Designing a minibinder against a DUF296 domain-containing protein

The target is a DUF296 domain-containing protein from Pseudonocardiaceae.

Target sequence: MLVQVERLSRTPDDVTLVTLRTPIGTVSACWAGNLEAAAGEHHVEWELDEEFRWGSNCLPVAVEEPCLRQDEHAVFCRGRLGLTGIEAAQPFAHLELADAVIDLGHVDALPPGMAGAWVEVHLGPEKITIYPYQL

Starting binder: MSKKEKKELIRRAKFLASYLNGKNMPFYSISLFLEYIYQLEDDPDNEEVLKGLEELTKEAKEYIKEKRQ

Every structure and effect on binding described here is computed by a prediction model, not measured.

Q: Step 1 makes F15M in the binder's helix 1 and R68Q in helix 3. What happens?

A: Predicted affinity falls, so the starting design remains the running best. F15 lies against target H43, V44, E45, Y133 and L135, and R68 also meets L135. The variant cannot be placed reliably. Losing the broad aromatic ring may matter, but the two mutations are not separated.

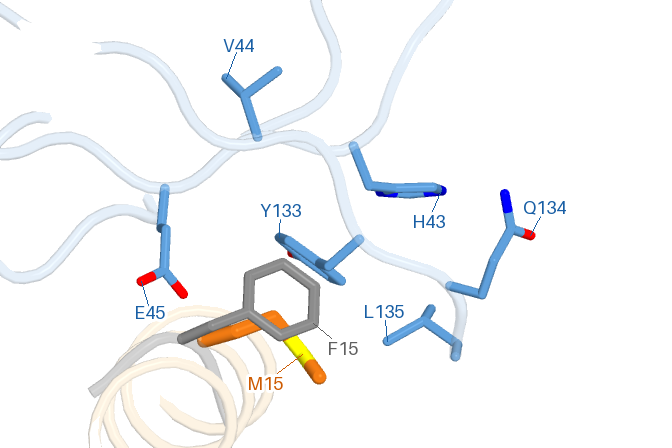
F15M near target H43, V44, E45, Y133 and L135, with the old side chain gray, the new one orange and target residues blue. In every panel, a dashed line is a polar contact in that particular model; the text goes by what most predictions agree on, which may be fewer bonds.

Q: What does S2T, in a binder loop, do?

A: Predicted affinity holds about level, and the mutation is not kept. Neither serine nor threonine makes lasting contact with the target.

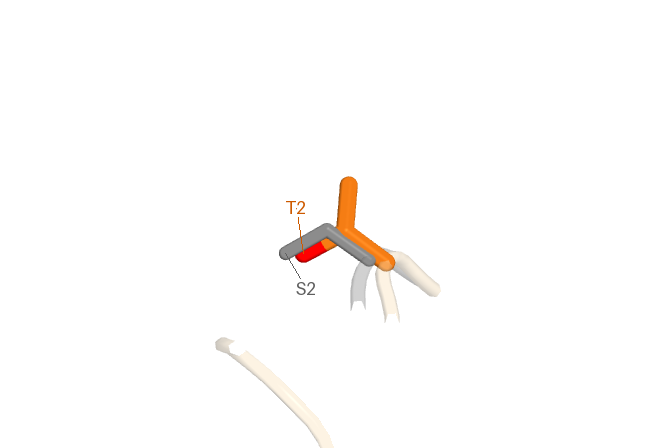
S2T, with no target residue close enough to draw.

Q: How about R12V in helix 1 with Y38L in helix 2?

A: The pair is expected to hurt and is dropped. R12 rests against target Y133, and Y38 against target T84 and F92. With the variant's position uncertain, neither replacement can be singled out.

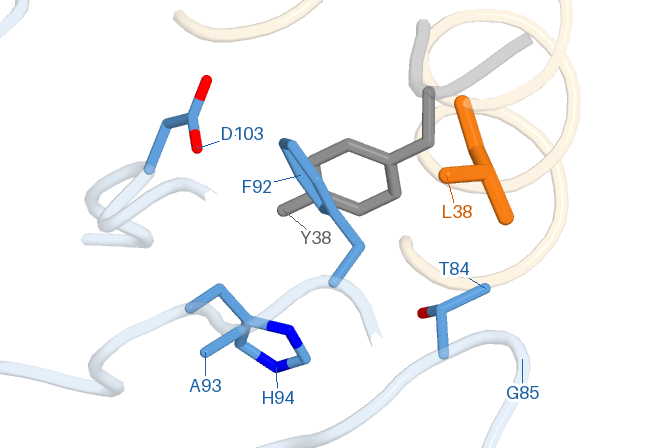
Y38L near target T84, F92, H94 and D103.

Q: What follows from L34I in helix 2?

A: Predicted affinity falls, so leucine stays. It only grazes target T84 and H94, yet the isoleucine variant has no dependable placement. Such light contacts do not explain the result, although isoleucine's branching near the backbone may suit the helix less well.

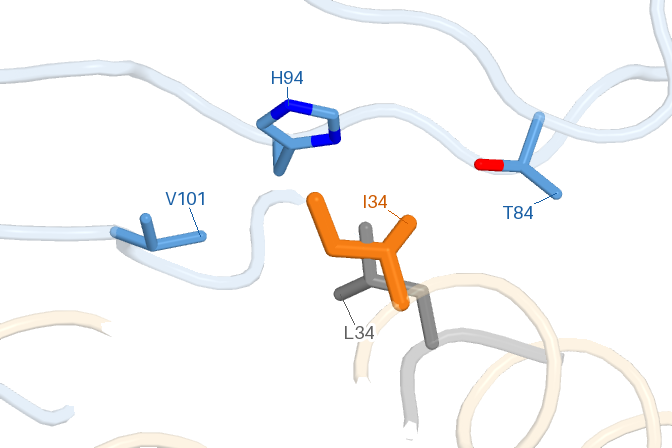
L34I beside target T84, H94 and V101.

Q: And R12H in helix 1?

A: Predicted affinity rises, making this the running best. Histidine keeps arginine's contact with target Y133 and adds a backbone hydrogen bond to it. Elsewhere, binder Y38 gains a hydrogen bond to target D103. The compact ring may let the helix settle more favorably.

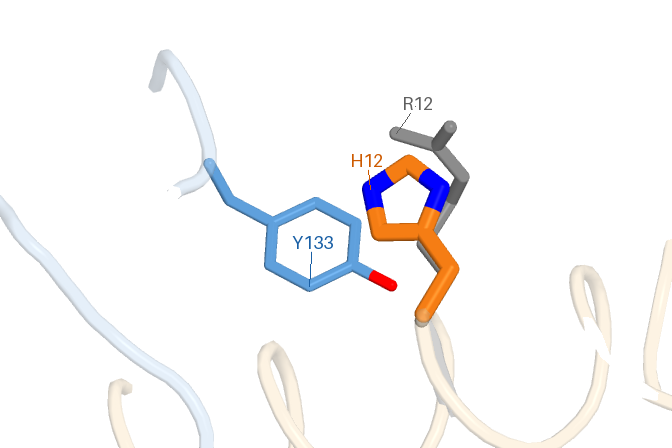
R12H beside target Y133.

Q: With H12 in place, what does E8R in helix 1 do?

A: It is expected to hurt greatly and is discarded. Glutamate hydrogen-bonds to target Y133, whereas arginine forms a salt bridge with target E47, and the binder sits differently. E47 is binder R11's partner in the running best, so a second arginine may compete for it.

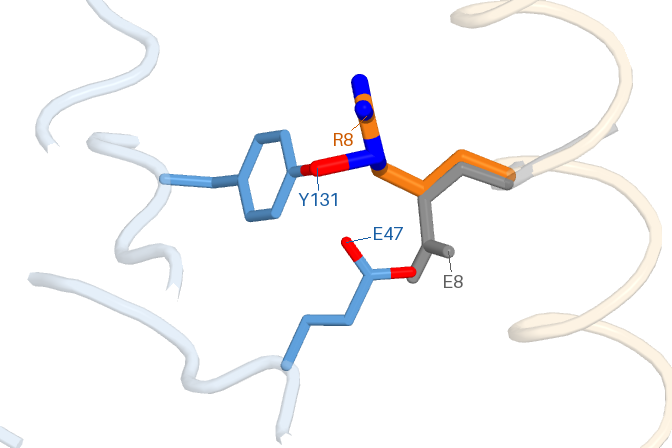
E8R near target E47 and Y131, with the old binder laid onto the new pose.

Q: What if R11A and F15Y in helix 1 come with E35R in helix 2?

A: Predicted affinity falls sharply, and none is kept. Alanine cannot supply R11's salt bridge to target E47, tyrosine adds a polar hydroxyl to F15's well-surrounded ring, and E35R reverses a charge that skims target T84. No reliable arrangement emerges, and each mutation's share is unknown.

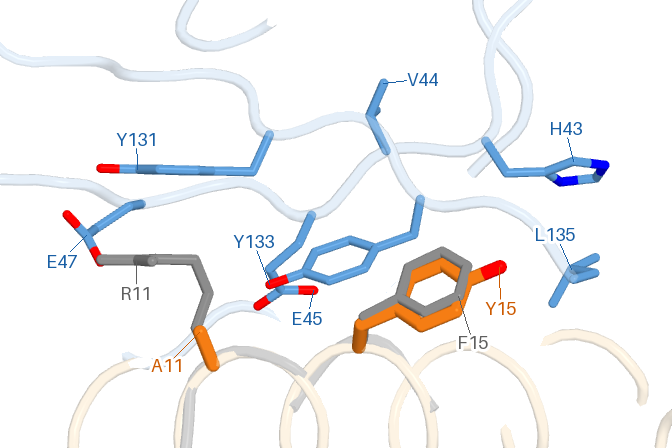
F15Y and R11A near target E45, E47, Y131 and Y133, with the variant laid onto the earlier design's pose.

Q: How does R11L fare alone?

A: It brings a large fall in predicted affinity, so arginine stays. R11 pairs with target E47 while lying along target Y131 and Y133. Leucine offers hydrophobic surface but no charge and less reach, and the binder's placement becomes uncertain.

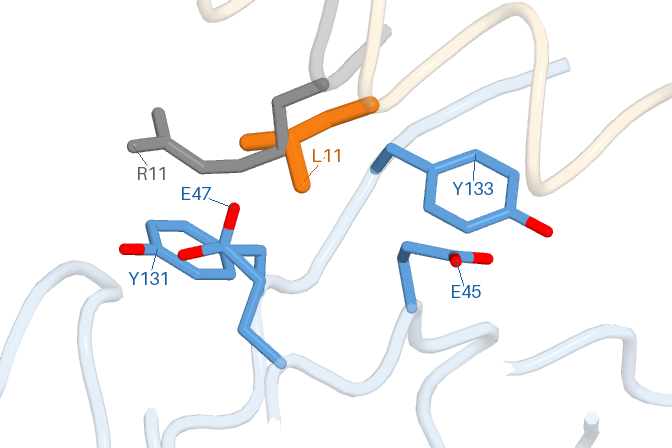
R11L among target E45, E47, Y131 and Y133.

Q: What about R11K at the same helix 1 site?

A: Lysine is also expected to hurt badly and is rejected. It preserves the positive charge, yet yields no trustworthy complex. This suggests that arginine's flat guanidinium group matters, since it can pair with target E47 while resting against the neighboring tyrosines.

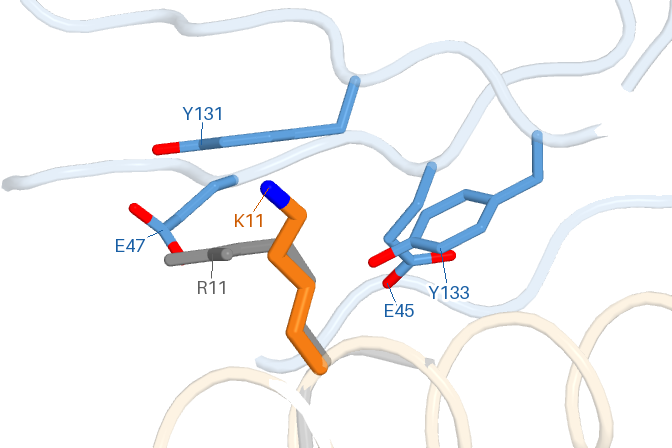
R11K near target E47, Y131 and Y133, with the variant laid onto the earlier design's pose.

Q: And R11P?

A: Predicted affinity again falls steeply, leaving the running best unchanged. The variant cannot be positioned with confidence. Like the other replacements, proline lacks the guanidinium that meets target E47, and it may also distort helix 1.

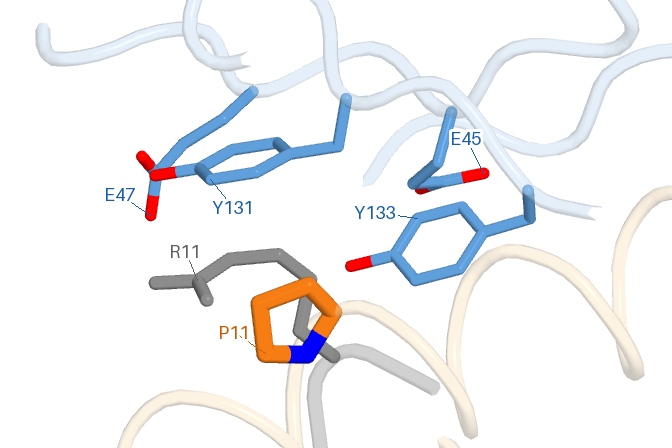
R11P among target E45, E47, Y131 and Y133.

Q: Step 11 combines N21F in helix 1 with Y38A in helix 2. What results?

A: Together they are expected to help, and both join the running best. N21 touches only target V101, while phenylalanine spreads across E96, D99, A100 and V101. A38 retains contact with target T84 and F92 but gives up tyrosine's hydrogen bonds to D103 and the A93 backbone. Binder K14 now meets target E45, and binder G22 forms a backbone-to-backbone hydrogen bond with target D99. Wider coverage by F21 and less bulk at 38 could each contribute.

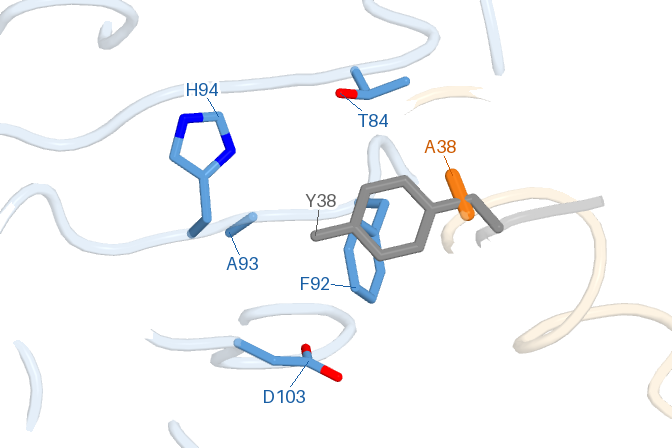
Y38A near target T84, F92, A93 and D103.

Q: What comes of H12Q, A38R and R68K, one in each helix?

A: Predicted affinity falls, and all three are set aside. Q12 preserves histidine's contacts with target Y133, and R38 still meets target T84 and F92. However, K68 only brushes target L135, and binder K14 loses target E45. Those losses may explain the decline, though no single mutation is isolated.

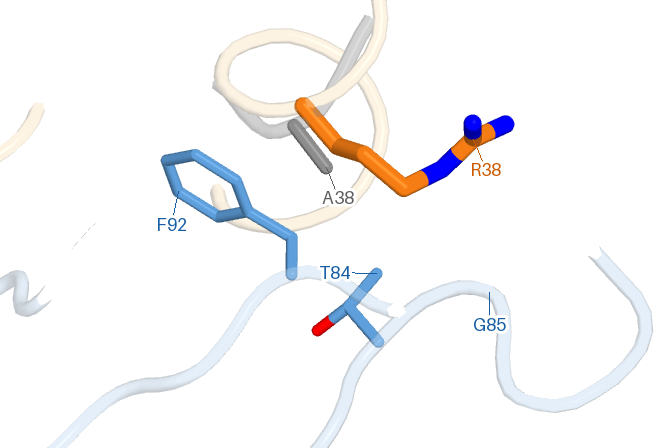
A38R beside target T84, G85 and F92.

Q: What does F15L in helix 1 do by itself?

A: It is expected to hurt severely, so phenylalanine remains. F15 spans target H43, V44, E45, Y133 and L135, with a backbone hydrogen bond to E45. The leucine variant finds no convincing position, suggesting that a smaller, nonaromatic side chain cannot cover this patch.

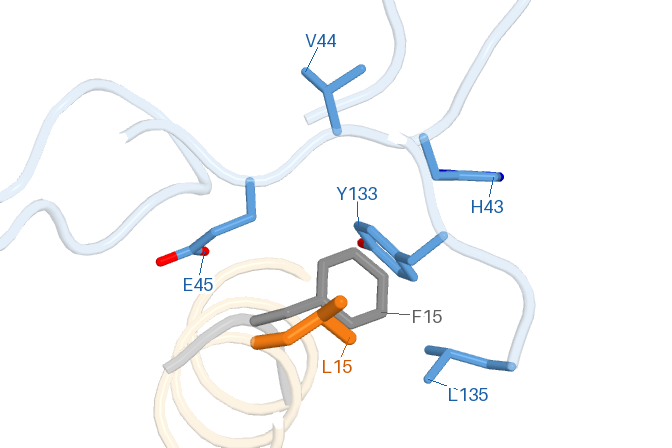
F15L among target H43, V44, E45, Y133 and L135.

Q: And F15L together with E35D in helix 2?

A: Predicted affinity falls far below the running best, and neither is kept. The binder shifts, L15 touches only target E45, and D35 loses glutamate's faint contact with target T84. Binder E8 loses its hydrogen bond to target Y133, and binder R11 its bonds to target E47 and Y131. Given the previous step, F15L could account for the fall.

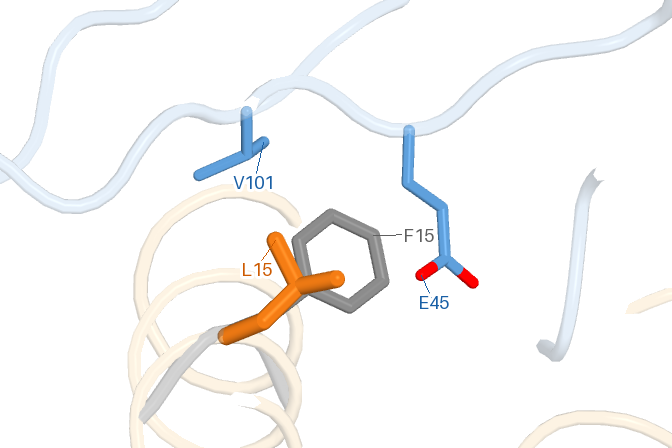
F15L near target E45 and V101, with the old binder laid onto the new pose.

Q: How do L34R, Q39I and E41H, all in helix 2, fare?

A: Predicted affinity rises, and the trio enters the running best. R34 lies against target H94 as leucine does by this stage, and position 39 has no stable contact either way. H41 keeps target F92, adds G105 and removes a negative charge near target D103. Binder D42 gains contact with target H106, while binder F15 and G22 lose their backbone hydrogen bonds to the target. Relief of charge repulsion is plausible, but E41H is not tested alone.

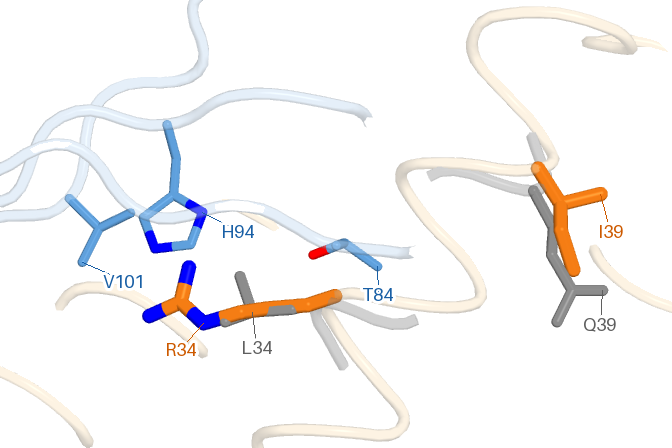
L34R and Q39I with target T84, H94 and V101.

Q: What happens with F15I and Y19S in helix 1?

A: The pair is expected to hurt greatly and is dropped. I15 keeps target E45 and Y133 but loses H43, V44 and L135. Y19 rests on target L135, whereas serine only skims it and Y133. Binder E8 and R11 also lose their polar bonds to the target, so the two rings may help hold the helix in position.

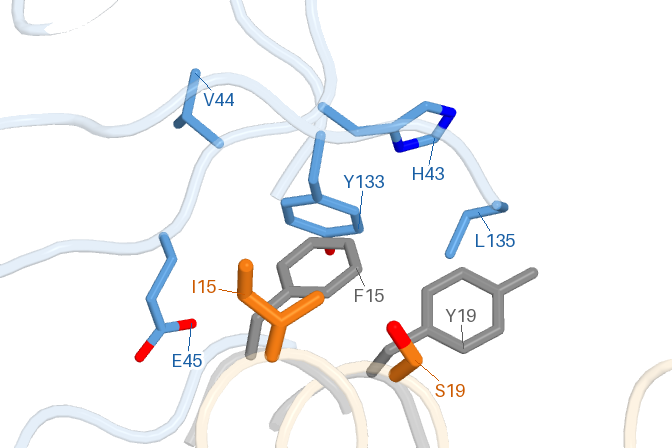
F15I and Y19S near target H43, V44, E45, Y133 and L135.

The best design overall comes from step 15 and carries R12H, N21F, L34R, Y38A, Q39I and E41H. Its predicted affinity is far above the starting design's, and its interface is modelled with confidence.

Final binder: MSKKEKKELIRHAKFLASYLFGKNMPFYSISLFREYIAILHDDPDNEEVLKGLEELTKEAKEYIKEKRQ

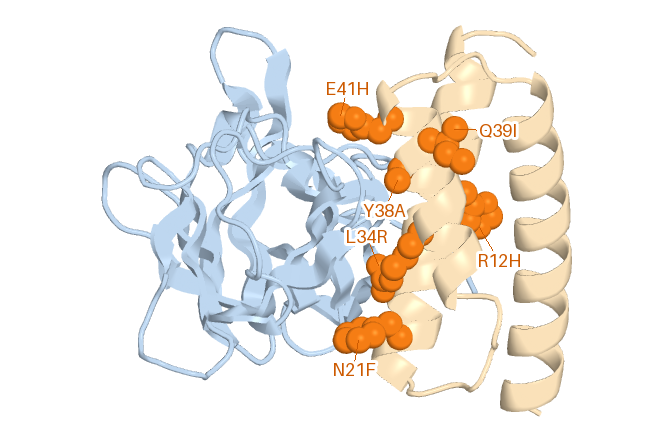
The whole final complex, with the target pale blue, the binder pale orange and side chains that differ from the start as orange spheres.

Q: What does this target want from a binder?

A: In helix 1, the predictions most clearly favor arginine at 11, engaging target E47, Y131 and Y133, and phenylalanine at 15, spanning target H43 to E45, Y133 and L135. They also favor glutamate at 8 and histidine at 12, both hydrogen-bonded to target Y133. In support, binder K14 pairs with target D103, binder S18 bonds to the backbone of target V101, and aromatic rings at 19 and 21 cover target L135 and the patch around A100, respectively.

In helix 2, the favored design has arginine at 34 against target H94, small alanine at 38 against target T84 and F92, and histidine instead of an acid at 41. These choices, like F21, have support only in combination. In helix 3, R68 adds contact with target L135.

The predictions argue against replacing binder R11, even with lysine, trading F15 for an aliphatic side chain, or placing arginine at 8 or isoleucine at 34.